# Swapping side chains on a nanobody against a DUF721 protein

A tryptophan sits on a helix of our target, a DUF721 domain-containing protein from Acidimicrobiales, with an arginine and a glutamate nearby and strands completing the site. Our binder is a 122-residue nanobody. All structures and binding outcomes here are computed, with no measured affinities behind them.

Target sequence: MPWTPLPDPNGPPPTNLGDVLPLVVEGLGAPSVDVLVLVHERWPEVVGEEVAGHARPLGIDGSTLKVAAESPTWASHIRWSEAEIVARLSVLLGRDEVSSVAVRVARN

Starting nanobody: QLQLVESGGGLVQAGGSLRLSCTASGFYNEAGWFRQGPGKEREFVASIRWDDGSTYYADSVKGRFTISRDNAKNTLYLQMNSLKSEDTAVYYCATLEERPVGEGGIVDKIYWGKGTRVTVSS

This is the structural model for those sequences.
Amino acid sequence: MPWTPLPDPNGPPPTNLGDVLPLVVEGLGAPSVDVLVLVHERWPEVVGEEVAGHARPLGIDGSTLKVAAESPTWASHIRWSEAEIVARLSVLLGRDEVSSVAVRVARN
Amino acid sequence: QLQLVESGGGLVQAGGSLRLSCTASGFYNEAGWFRQGPGKEREFVASIRWDDGSTYYADSVKGRFTISRDNAKNTLYLQMNSLKSEDTAVYYCATLEERPVGEGGIVDKIYWGKGTRVTVSS
């Protein structure tokens, strides 16, 4: 069965992930699944309330969180917040799995 | 150890202007100004890419504030015009160092100044 993320309870669903079956989170011991679930479910806690409406997660590559920002200004915000984003993810996960953020500009 | 020293803060009447300066031994990939008002979290004000001079502004200051740089003096500026009481804050200078990883850069380290206080009175 292909991986599907959990629905986003507080915002619009991700473009490619919002209308799928409930995520099978009980597949415990799959750390990348936990990170993907957390990133999509708790996006404002990851990047902060102000940024959350102007950026979206693209995925995780290795230990790098990939983010699309709606403008160069919001991309700059994310770069300046990288250490905070990484720290928030470590607290939310209870472990250091993500160590960096890569951001690009992409319109919705 | 990189040190950033801000200056130019002070008390100014609403509608007035101030120019902030930040001097360092060098600036990395991006430099910027942040501020923290009373009872608020630190917020982005403006930034500039050090190599090509591209600038970015928070919506709340766009059209009123201008970030600029002087590479020869290793100095970052923030010209603040049409000041409002909402602009009252401690203003921080910062610079951001990137490290190459794969196709692009990631943030390696951010260096912060100690801040300069700006008070806008009615």
């Amino acid at each position: 069965m292909p991986w599907t993320p959990l629905p986003d309870p507080n915002g619009p669903p991700p473009t490619n992930l919002g209308d799928v079956l409930p995520l099978v989170v009980e597949g415990l011991g799959a750390p990348s699944v936990d990170v993907l679930v957390l990133v999509h479910e708790r996006w404002p806690e990851v990047v902060g309330e102000e940024v959350a409406g102007h950026a979206r997660p693209l995925g995780i590559d290795g230990s790098t969180l990939k983010v699309a920002a709606e403008s160069p200004t919001w991309a700059s915000h994310i770069r300046w917040s990288e250490a905070e984003i990484v720290a928030r993810l470590s607290v939310l996960l209870g472990r250091d799995e993500v160590s960096s953020v890569a951001v690009r500009v992409a319109r919705n | 150890q990189l040190q950033l020293v801000e200056s130019g803060g002070g008390l100014v009447q609403a509608g007035g202007s101030l120019r902030l300066s930040c001097t360092a031994s060098g600036f990395y990939n991006e430099a910027g100004w942040f501020r923290q008002g009373p009872g608020k979290e630190r917020e982005f004000v403006a930034s500039i890419r050090w190599d090509d001079g591209s600038t970015y502004y928070a919506d709340s200051v766009k059209g009123r504030f201008t970030i600029s740089r002087d590479n020869a003096k290793n100095t970052l500026y923030l010209q603040m015009n049409s000041l409002k009481s909402e602009d009252t804050a401690v203003y921080y200078c910062a610079t951001l160092e990137e490290r190459p990883v794969g196709e692009g850069g990631i943030v390696d380290k951010i260096y912060w100044g100690k801040g300069t206080r700006v008070t806008v009175s009615s």

Numbering runs sequentially along each chain, with no antibody scheme. At the start, the binder's Glu30, Phe34, Ala94, Leu96 and Ile110 surround that tryptophan, target Trp80. Each variant is built on and compared with the parent, the best design so far.

## Arg49 to Trp

Good or bad for binding: Arg49 to Trp?

Prediction: Neither good nor bad. Binder Arg49 holds a positive charge close to target Arg79, while the neutral Trp only grazes it. Removing the like-charge pairing brings no clear gain, suggesting that it costs little. The parent stays.

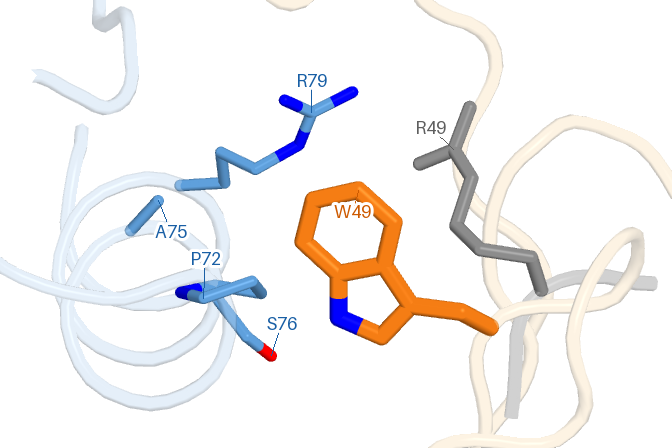
Arg49 to Trp, with the old side chain gray, the new one orange, and target Pro72, Ala75, Ser76 and Arg79 blue. Only one of the repeated predictions is pictured each time, with dashes for its possible hydrogen bonds; a bond that most other predictions lack is treated as absent in the text.

## Glu30 to Arg, Glu98 to Asp

What is the expected binding outcome of these two swaps?

Prediction: Probably greatly diminished binding. Binder Glu30 hydrogen-bonds to target Ser76 and Trp80 and forms a salt bridge with Arg79, which binder Glu98 only brushes. The variant has no reliable pose. Repulsion between the new Arg30 and target Arg79 is a plausible cause, though neither swap is isolated.

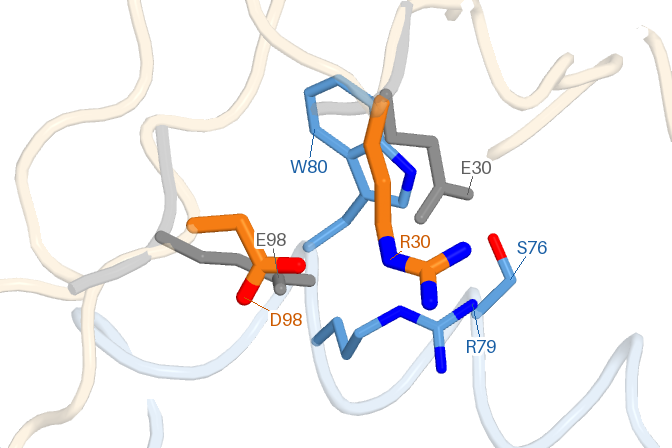
Glu30 to Arg and Glu98 to Asp, overlaid on the parent's pose beside target Ser76, Arg79 and Trp80.

## Glu30 to Ile, Thr95 to Val, Val107 to Asn

Would you expect this trio to help the binder engage the target?

Prediction: No, it should hinder engagement. Ile cannot make Glu30's polar bonds, and Asn is more polar than Val107, which rests against target Arg79 and Glu82. Binder Thr95 hardly reaches target Trp80. With no dependable pose for the variant, the cause stays open.

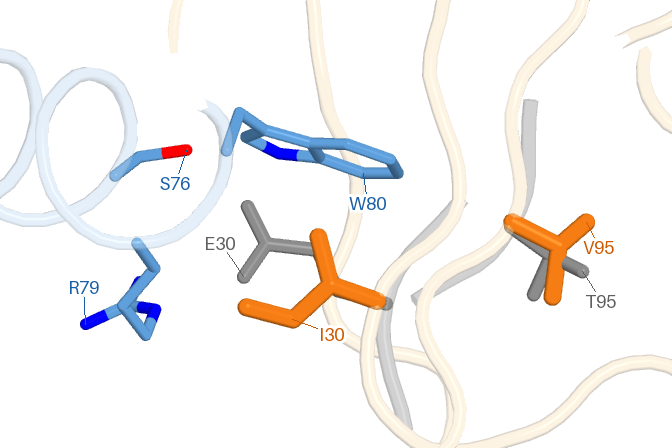
Glu30 to Ile and Thr95 to Val, placed on the parent's pose near target Ser76, Arg79 and Trp80.

## Glu30 to Met, Ser47 to Asp

Is this pair an upgrade?

Prediction: No, more of a sidegrade. Binder Met30 gives up the glutamate's polar bonds but lies against target Ser76 and Trp80. Binder position 47 switches its hydrogen bond from target Ser76 to Trp80. The new contacts may offset the losses, so Glu30 appears replaceable in this combination. Neither swap is kept.

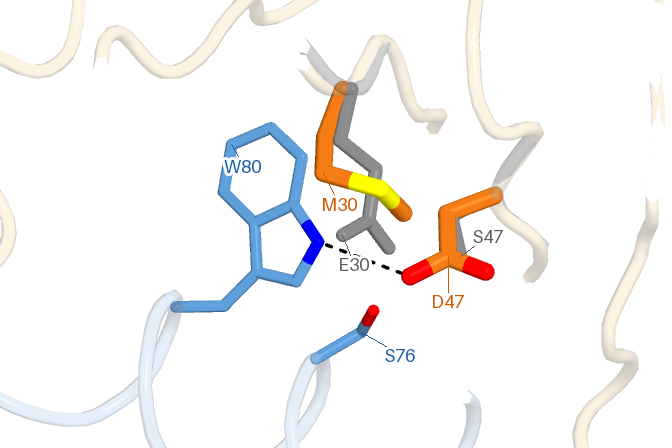
Glu30 to Met and Ser47 to Asp by target Ser76 and Trp80, with the parent overlaid on the new pose.

## Gly105 to Arg

Does binding survive Gly105 to Arg intact?

Prediction: Yes, and it improves. Binder Gly105 has no lasting target contact, whereas Arg lightly touches target Val101, Ala102 and Val103. Extra reach or a less flexible loop could help, but such faint contacts do not settle why. This variant becomes the parent.

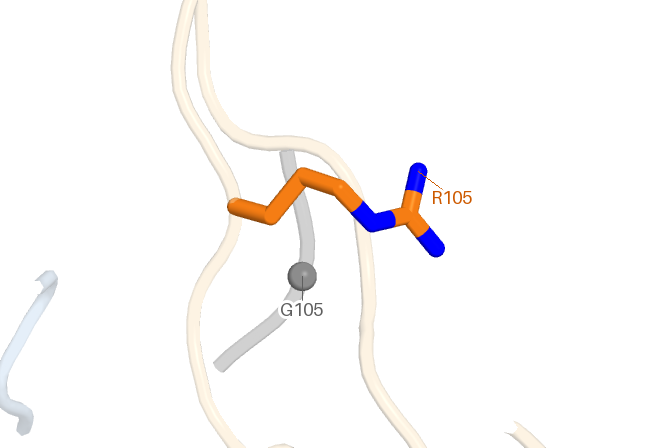
Gly105 to Arg, with no target residue close enough to draw.

## Glu98 to Asp, Ile106 to Leu

Good or bad for binding: these two conservative swaps?

Prediction: Good. Either acid at binder position 98 forms a salt bridge with target Arg79. Leu106 keeps the isoleucine's contact with target Ala102 and trades Ser100 for Thr64.

Elsewhere, binder Glu103 gains a salt bridge to target Arg104, and binder Arg105 and Val107 form backbone-to-backbone hydrogen bonds with target Val103 and Val101. That strand-like pairing may explain the gain. Both swaps carry forward.

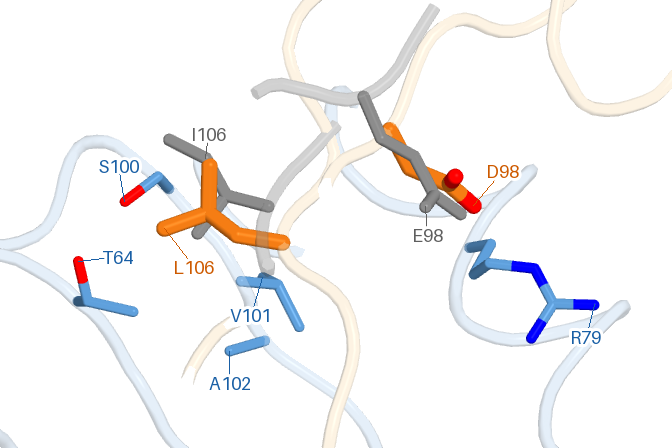
Ile106 to Leu and Glu98 to Asp, with target Thr64, Arg79, Ser100, Val101 and Ala102.

## Leu106 to Ile, Asp108 to Arg

What binding outcome should we expect from this pair?

Prediction: Probably unchanged binding. Binder Asp108 has no steady partner, but Arg108 lies against target Arg79 and Glu82, makes a salt bridge and a backbone hydrogen bond to Glu82, and bonds to Val101's backbone. Binder Ile106 loses the leucine's packing on target Thr64 and Ala102.

The pose shifts: binder Arg105 trades its backbone bond for hydrogen bonds to target Ser63 and Ser99, while binder Asp98 and Glu103 lose their salt bridges. Gains and losses seem to cancel, and the parent stays.

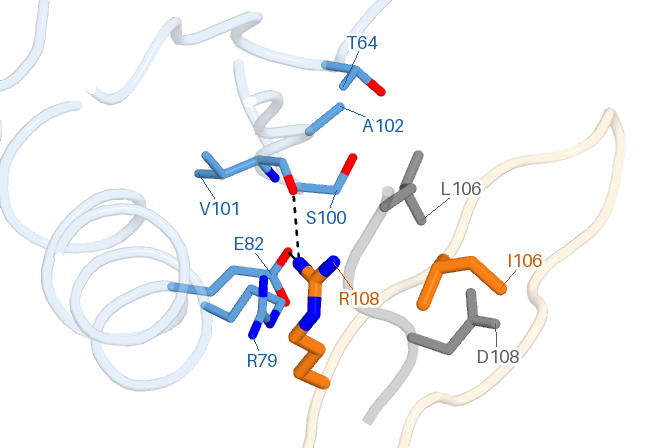
Asp108 to Arg and Leu106 to Ile, with target residues including Thr64, Arg79, Glu82 and Val101.

## Asp98 to Glu, Asp108 to Arg, Ile110 to Val

Would you expect these swaps to help the binder engage?

Prediction: Yes, they should help. Binder Arg108 again engages target Arg79, Glu82 and Val101, and binder Val110 preserves the contact with target Trp80. The binder loses its salt bridges at 98 and 103, Arg105's backbone bond, and Val107's packing against target Arg79.

A positive charge facing target Glu82 makes chemical sense, but the previous variant has it too, so the residues at binder positions 98, 106 or 110 probably matter as well. All three swaps enter the parent.

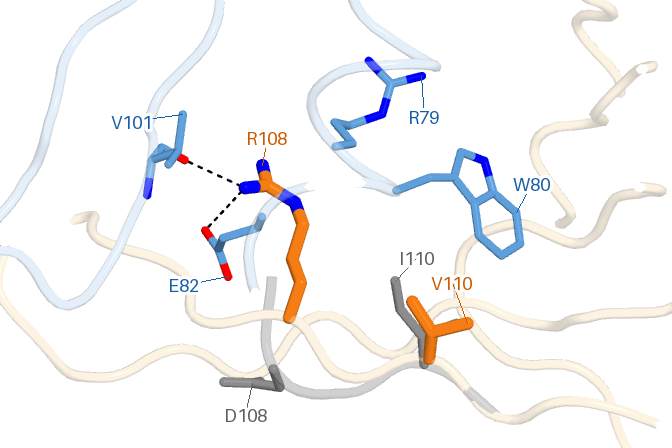
Asp108 to Arg and Ile110 to Val by target Arg79, Trp80, Glu82 and Val101, with the old binder overlaid on the new pose.

## Tyr56 to His, Thr95 to Met, Arg108 to Trp

Is this combination an upgrade?

Prediction: No, a large downgrade. In the parent, Tyr56 covers target Pro72, Thr73 and Ser76, while binder Thr95 skims target Trp80. His offers a smaller ring, Met adds bulk, and Trp cannot reproduce Arg108's salt bridge. Any could contribute, and no trustworthy pose emerges to distinguish them.

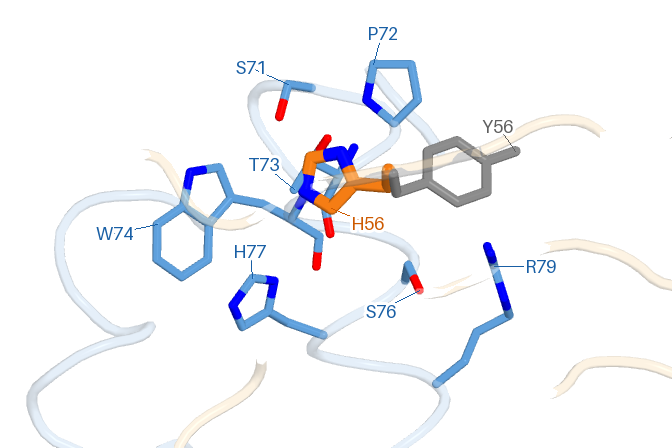
Tyr56 to His, overlaid on the parent's pose near target residues including Pro72, Thr73 and Ser76.

## Arg49 to Tyr, Ala94 to Val

Does binding survive these two swaps intact?

Prediction: No, it weakens sharply. Binder Tyr49 gains packing and a hydrogen bond with target Arg79, and binder Val94 still meets target Trp80. However, binder Leu96 leaves target Arg79, and binder Arg108 loses its backbone bond to target Glu82. Since an earlier parent tolerates Trp49, crowding by the branched Val94 is the likelier, though unproven, cause.

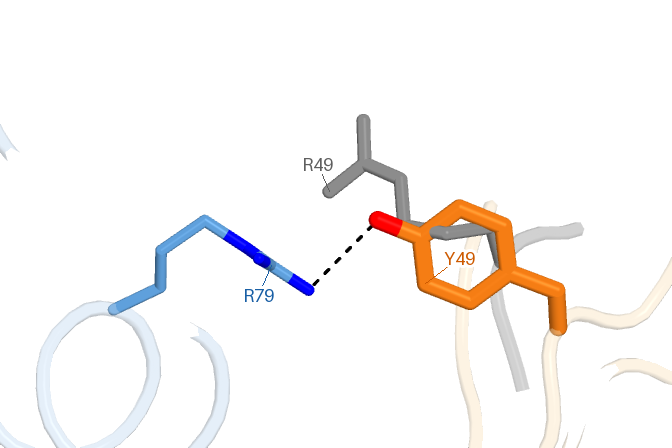
Arg49 to Tyr beside target Arg79.

## Tyr56 to Ala, Leu106 to Thr, Arg108 to Asn

Good or bad for binding: three smaller side chains?

Prediction: Very bad. Of the tyrosine's partners, Ala56 retains only target Thr73. Binder Asn108 keeps packing and a backbone bond with target Glu82, but loses the salt bridge and the contacts with Arg79 and Val101. Binder position 106 makes only glancing contact either way, which points toward the other two swaps.

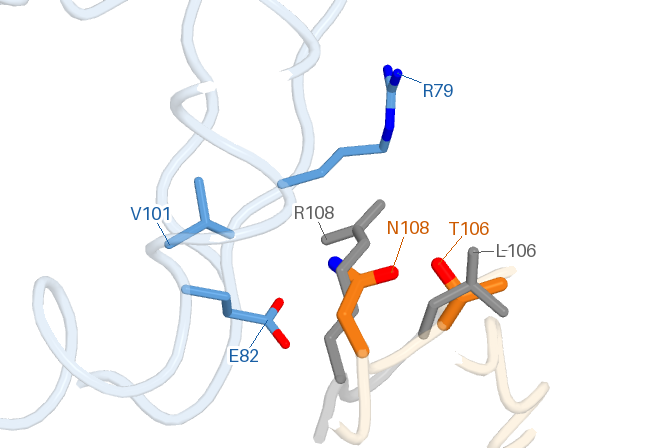
Arg108 to Asn and Leu106 to Thr, with target Arg79, Glu82 and Val101.

## Arg49 to Asp, Arg105 to Gly

What is the expected outcome of replacing these arginines?

Prediction: Probably diminished binding. Binder Asp49 might have paired with target Arg79, yet finds no stable partner. Gly105 gives up light contacts with target Ser63, Thr64 and Ser100, and binder Phe44 slips off target Trp80. The result fits the earlier benefit of Arg105, although Asp49 may share responsibility.

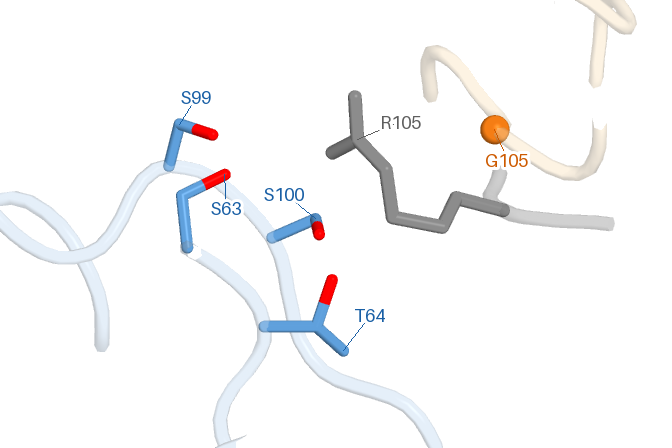
Arg105 to Gly, with target Ser63, Thr64, Ser99 and Ser100.

## Tyr56 to Gln, Arg108 to Asn

Would you expect two amides to help engagement?

Prediction: No, they should hinder it. Binder Gln56 leaves target Ser76 but still meets Pro72 and Thr73, adding hydrogen bonds to the latter. Binder Asn108 lacks the salt bridge to target Glu82 and the bond to Val101, and binder Phe44 loses target Trp80. The new bonds apparently fall short of compensating.

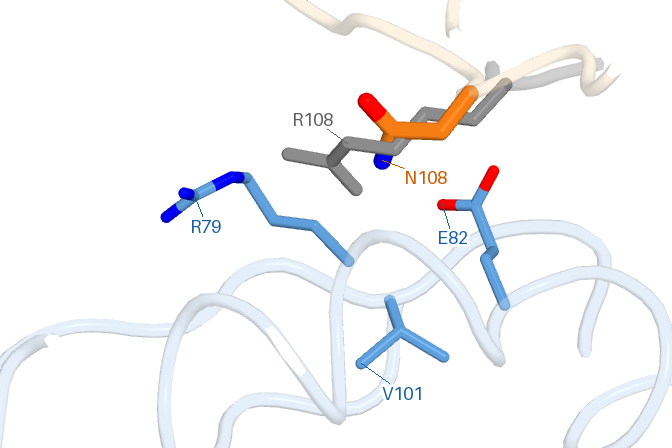
Arg108 to Asn, with target Arg79, Glu82 and Val101.

## Tyr56 to Leu, Ala94 to Met

Is this hydrophobic pair an upgrade?

Prediction: No, a steep downgrade. Leu removes the flat ring lying on target Pro72, Thr73 and Ser76, and Met may overfill the space where binder Ala94 meets target Trp80. Both readings are inferences, as the variant cannot be placed with confidence.

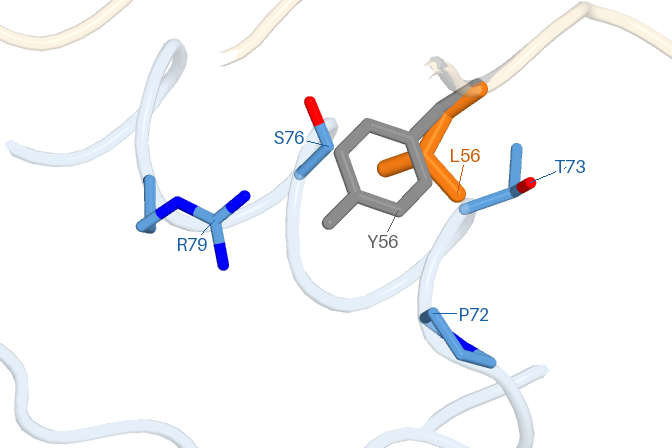
Tyr56 to Leu, placed on the parent's pose near target Pro72, Thr73, Ser76 and Arg79.

## Tyr56 to Arg

Does binding survive Tyr56 to Arg intact?

Prediction: No, it weakens greatly. Binder Arg56 still contacts target Pro72 and Thr73, even bonding to Pro72's backbone, but both it and binder Arg108 now put positive charge near target Arg79. The binder also loses Glu30's salt bridge, Phe44's packing on target Trp80 and Ser47's bond to target Ser76. This lone swap suggests that a neutral ring suits the patch far better than a flexible cation.

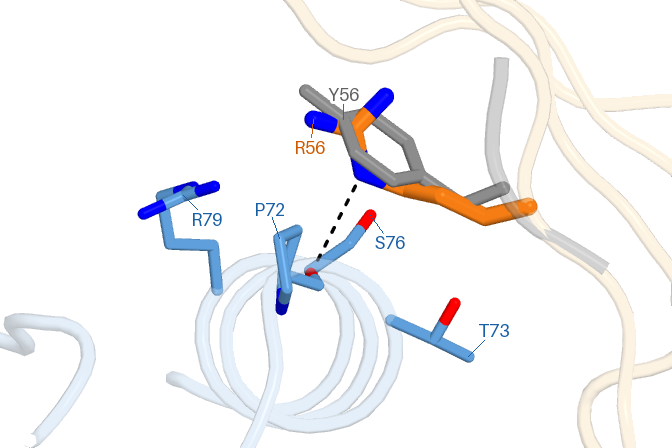
Tyr56 to Arg, with target Pro72, Thr73, Ser76 and Arg79.

## Ser47 to Gly, Arg105 to Phe

What is the expected binding outcome here?

Prediction: Probably much weaker binding. Gly47 loses the serine's hydrogen bond to target Ser76 and most of its contact with Trp80. Where Arg105 only grazes the surface, Phe settles against target Leu58, Lys66, Ala102, Val103 and Arg104, in a different pose. That packing may come at the expense of the original fit.

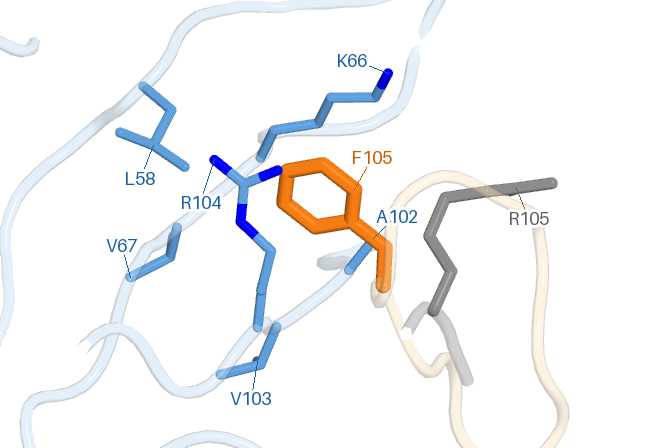
Arg105 to Phe near target residues including Leu58, Lys66 and Arg104, with the parent overlaid on the new pose.

## Glu30 to Thr, Ala31 to Met

Would you expect these neighboring swaps to help?

Prediction: No, they should hinder engagement severely. Binder Thr30 touches target Trp80 but makes none of the glutamate's polar bonds, and Met31, like the alanine, scarcely reaches that ring. Binder Ser47 moves its hydrogen bond from target Ser76 to Trp80, while binder Arg108 replaces Arg49 as the like charge near target Arg79. Thr may be too short to compensate as Met30 seems to, though Met31 could also contribute.

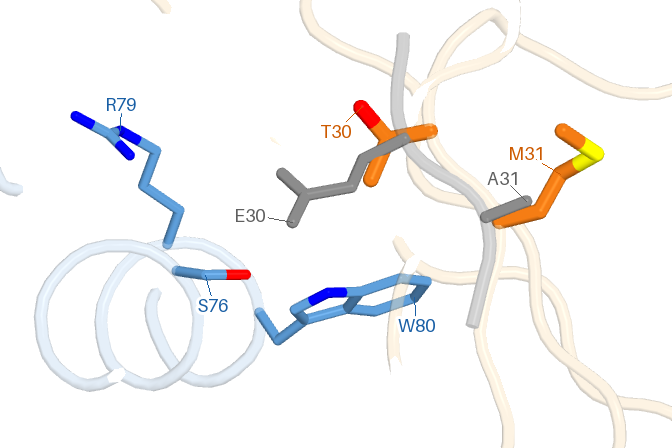
Glu30 to Thr and Ala31 to Met, with target Ser76, Arg79 and Trp80.

## The best design

The overall best is the variant that brings in Asp98 to Glu, Asp108 to Arg and Ile110 to Val. With Glu98 restored, it differs from the start by Gly105 to Arg, Ile106 to Leu, Asp108 to Arg and Ile110 to Val. Its predicted binding is far better than the start's, and its interface is confidently modelled.

Final nanobody: QLQLVESGGGLVQAGGSLRLSCTASGFYNEAGWFRQGPGKEREFVASIRWDDGSTYYADSVKGRFTISRDNAKNTLYLQMNSLKSEDTAVYYCATLEERPVGEGRLVRKVYWGKGTRVTVSS

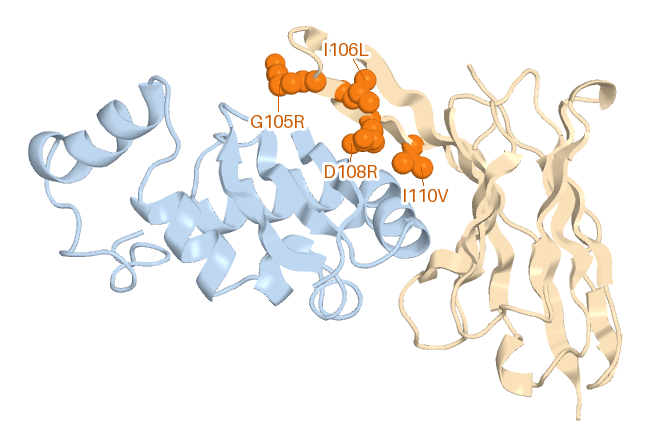
The final complex, with the target pale blue, the binder pale orange and side chains that differ from the start as orange spheres.

## What this target wants

The predictions favor enclosing target Trp80 with the binder's aromatic Phe34 and Phe44 and aliphatic Ala94, Leu96 and Val110, while binder Tyr56 lays its ring across target Pro72, Thr73 and Ser76. Binder Glu30 and Ser47 supply hydrogen bonds to target Ser76, and Glu30 balances target Arg79, though Met30 with Asp47 does about as well.

In the binder's long loop, they favor Arg105 and an Arg108 that reaches target Glu82, the latter in company with Glu98, Leu106 and Val110.

They disfavor arginine at binder position 56, and every other replacement of that tyrosine also appears in a poorer variant. On evidence from combined swaps only, they also argue against enlarging Ala94, putting Arg, Ile or Thr at 30, removing the charge at 108, or pairing Gly47 with Phe105.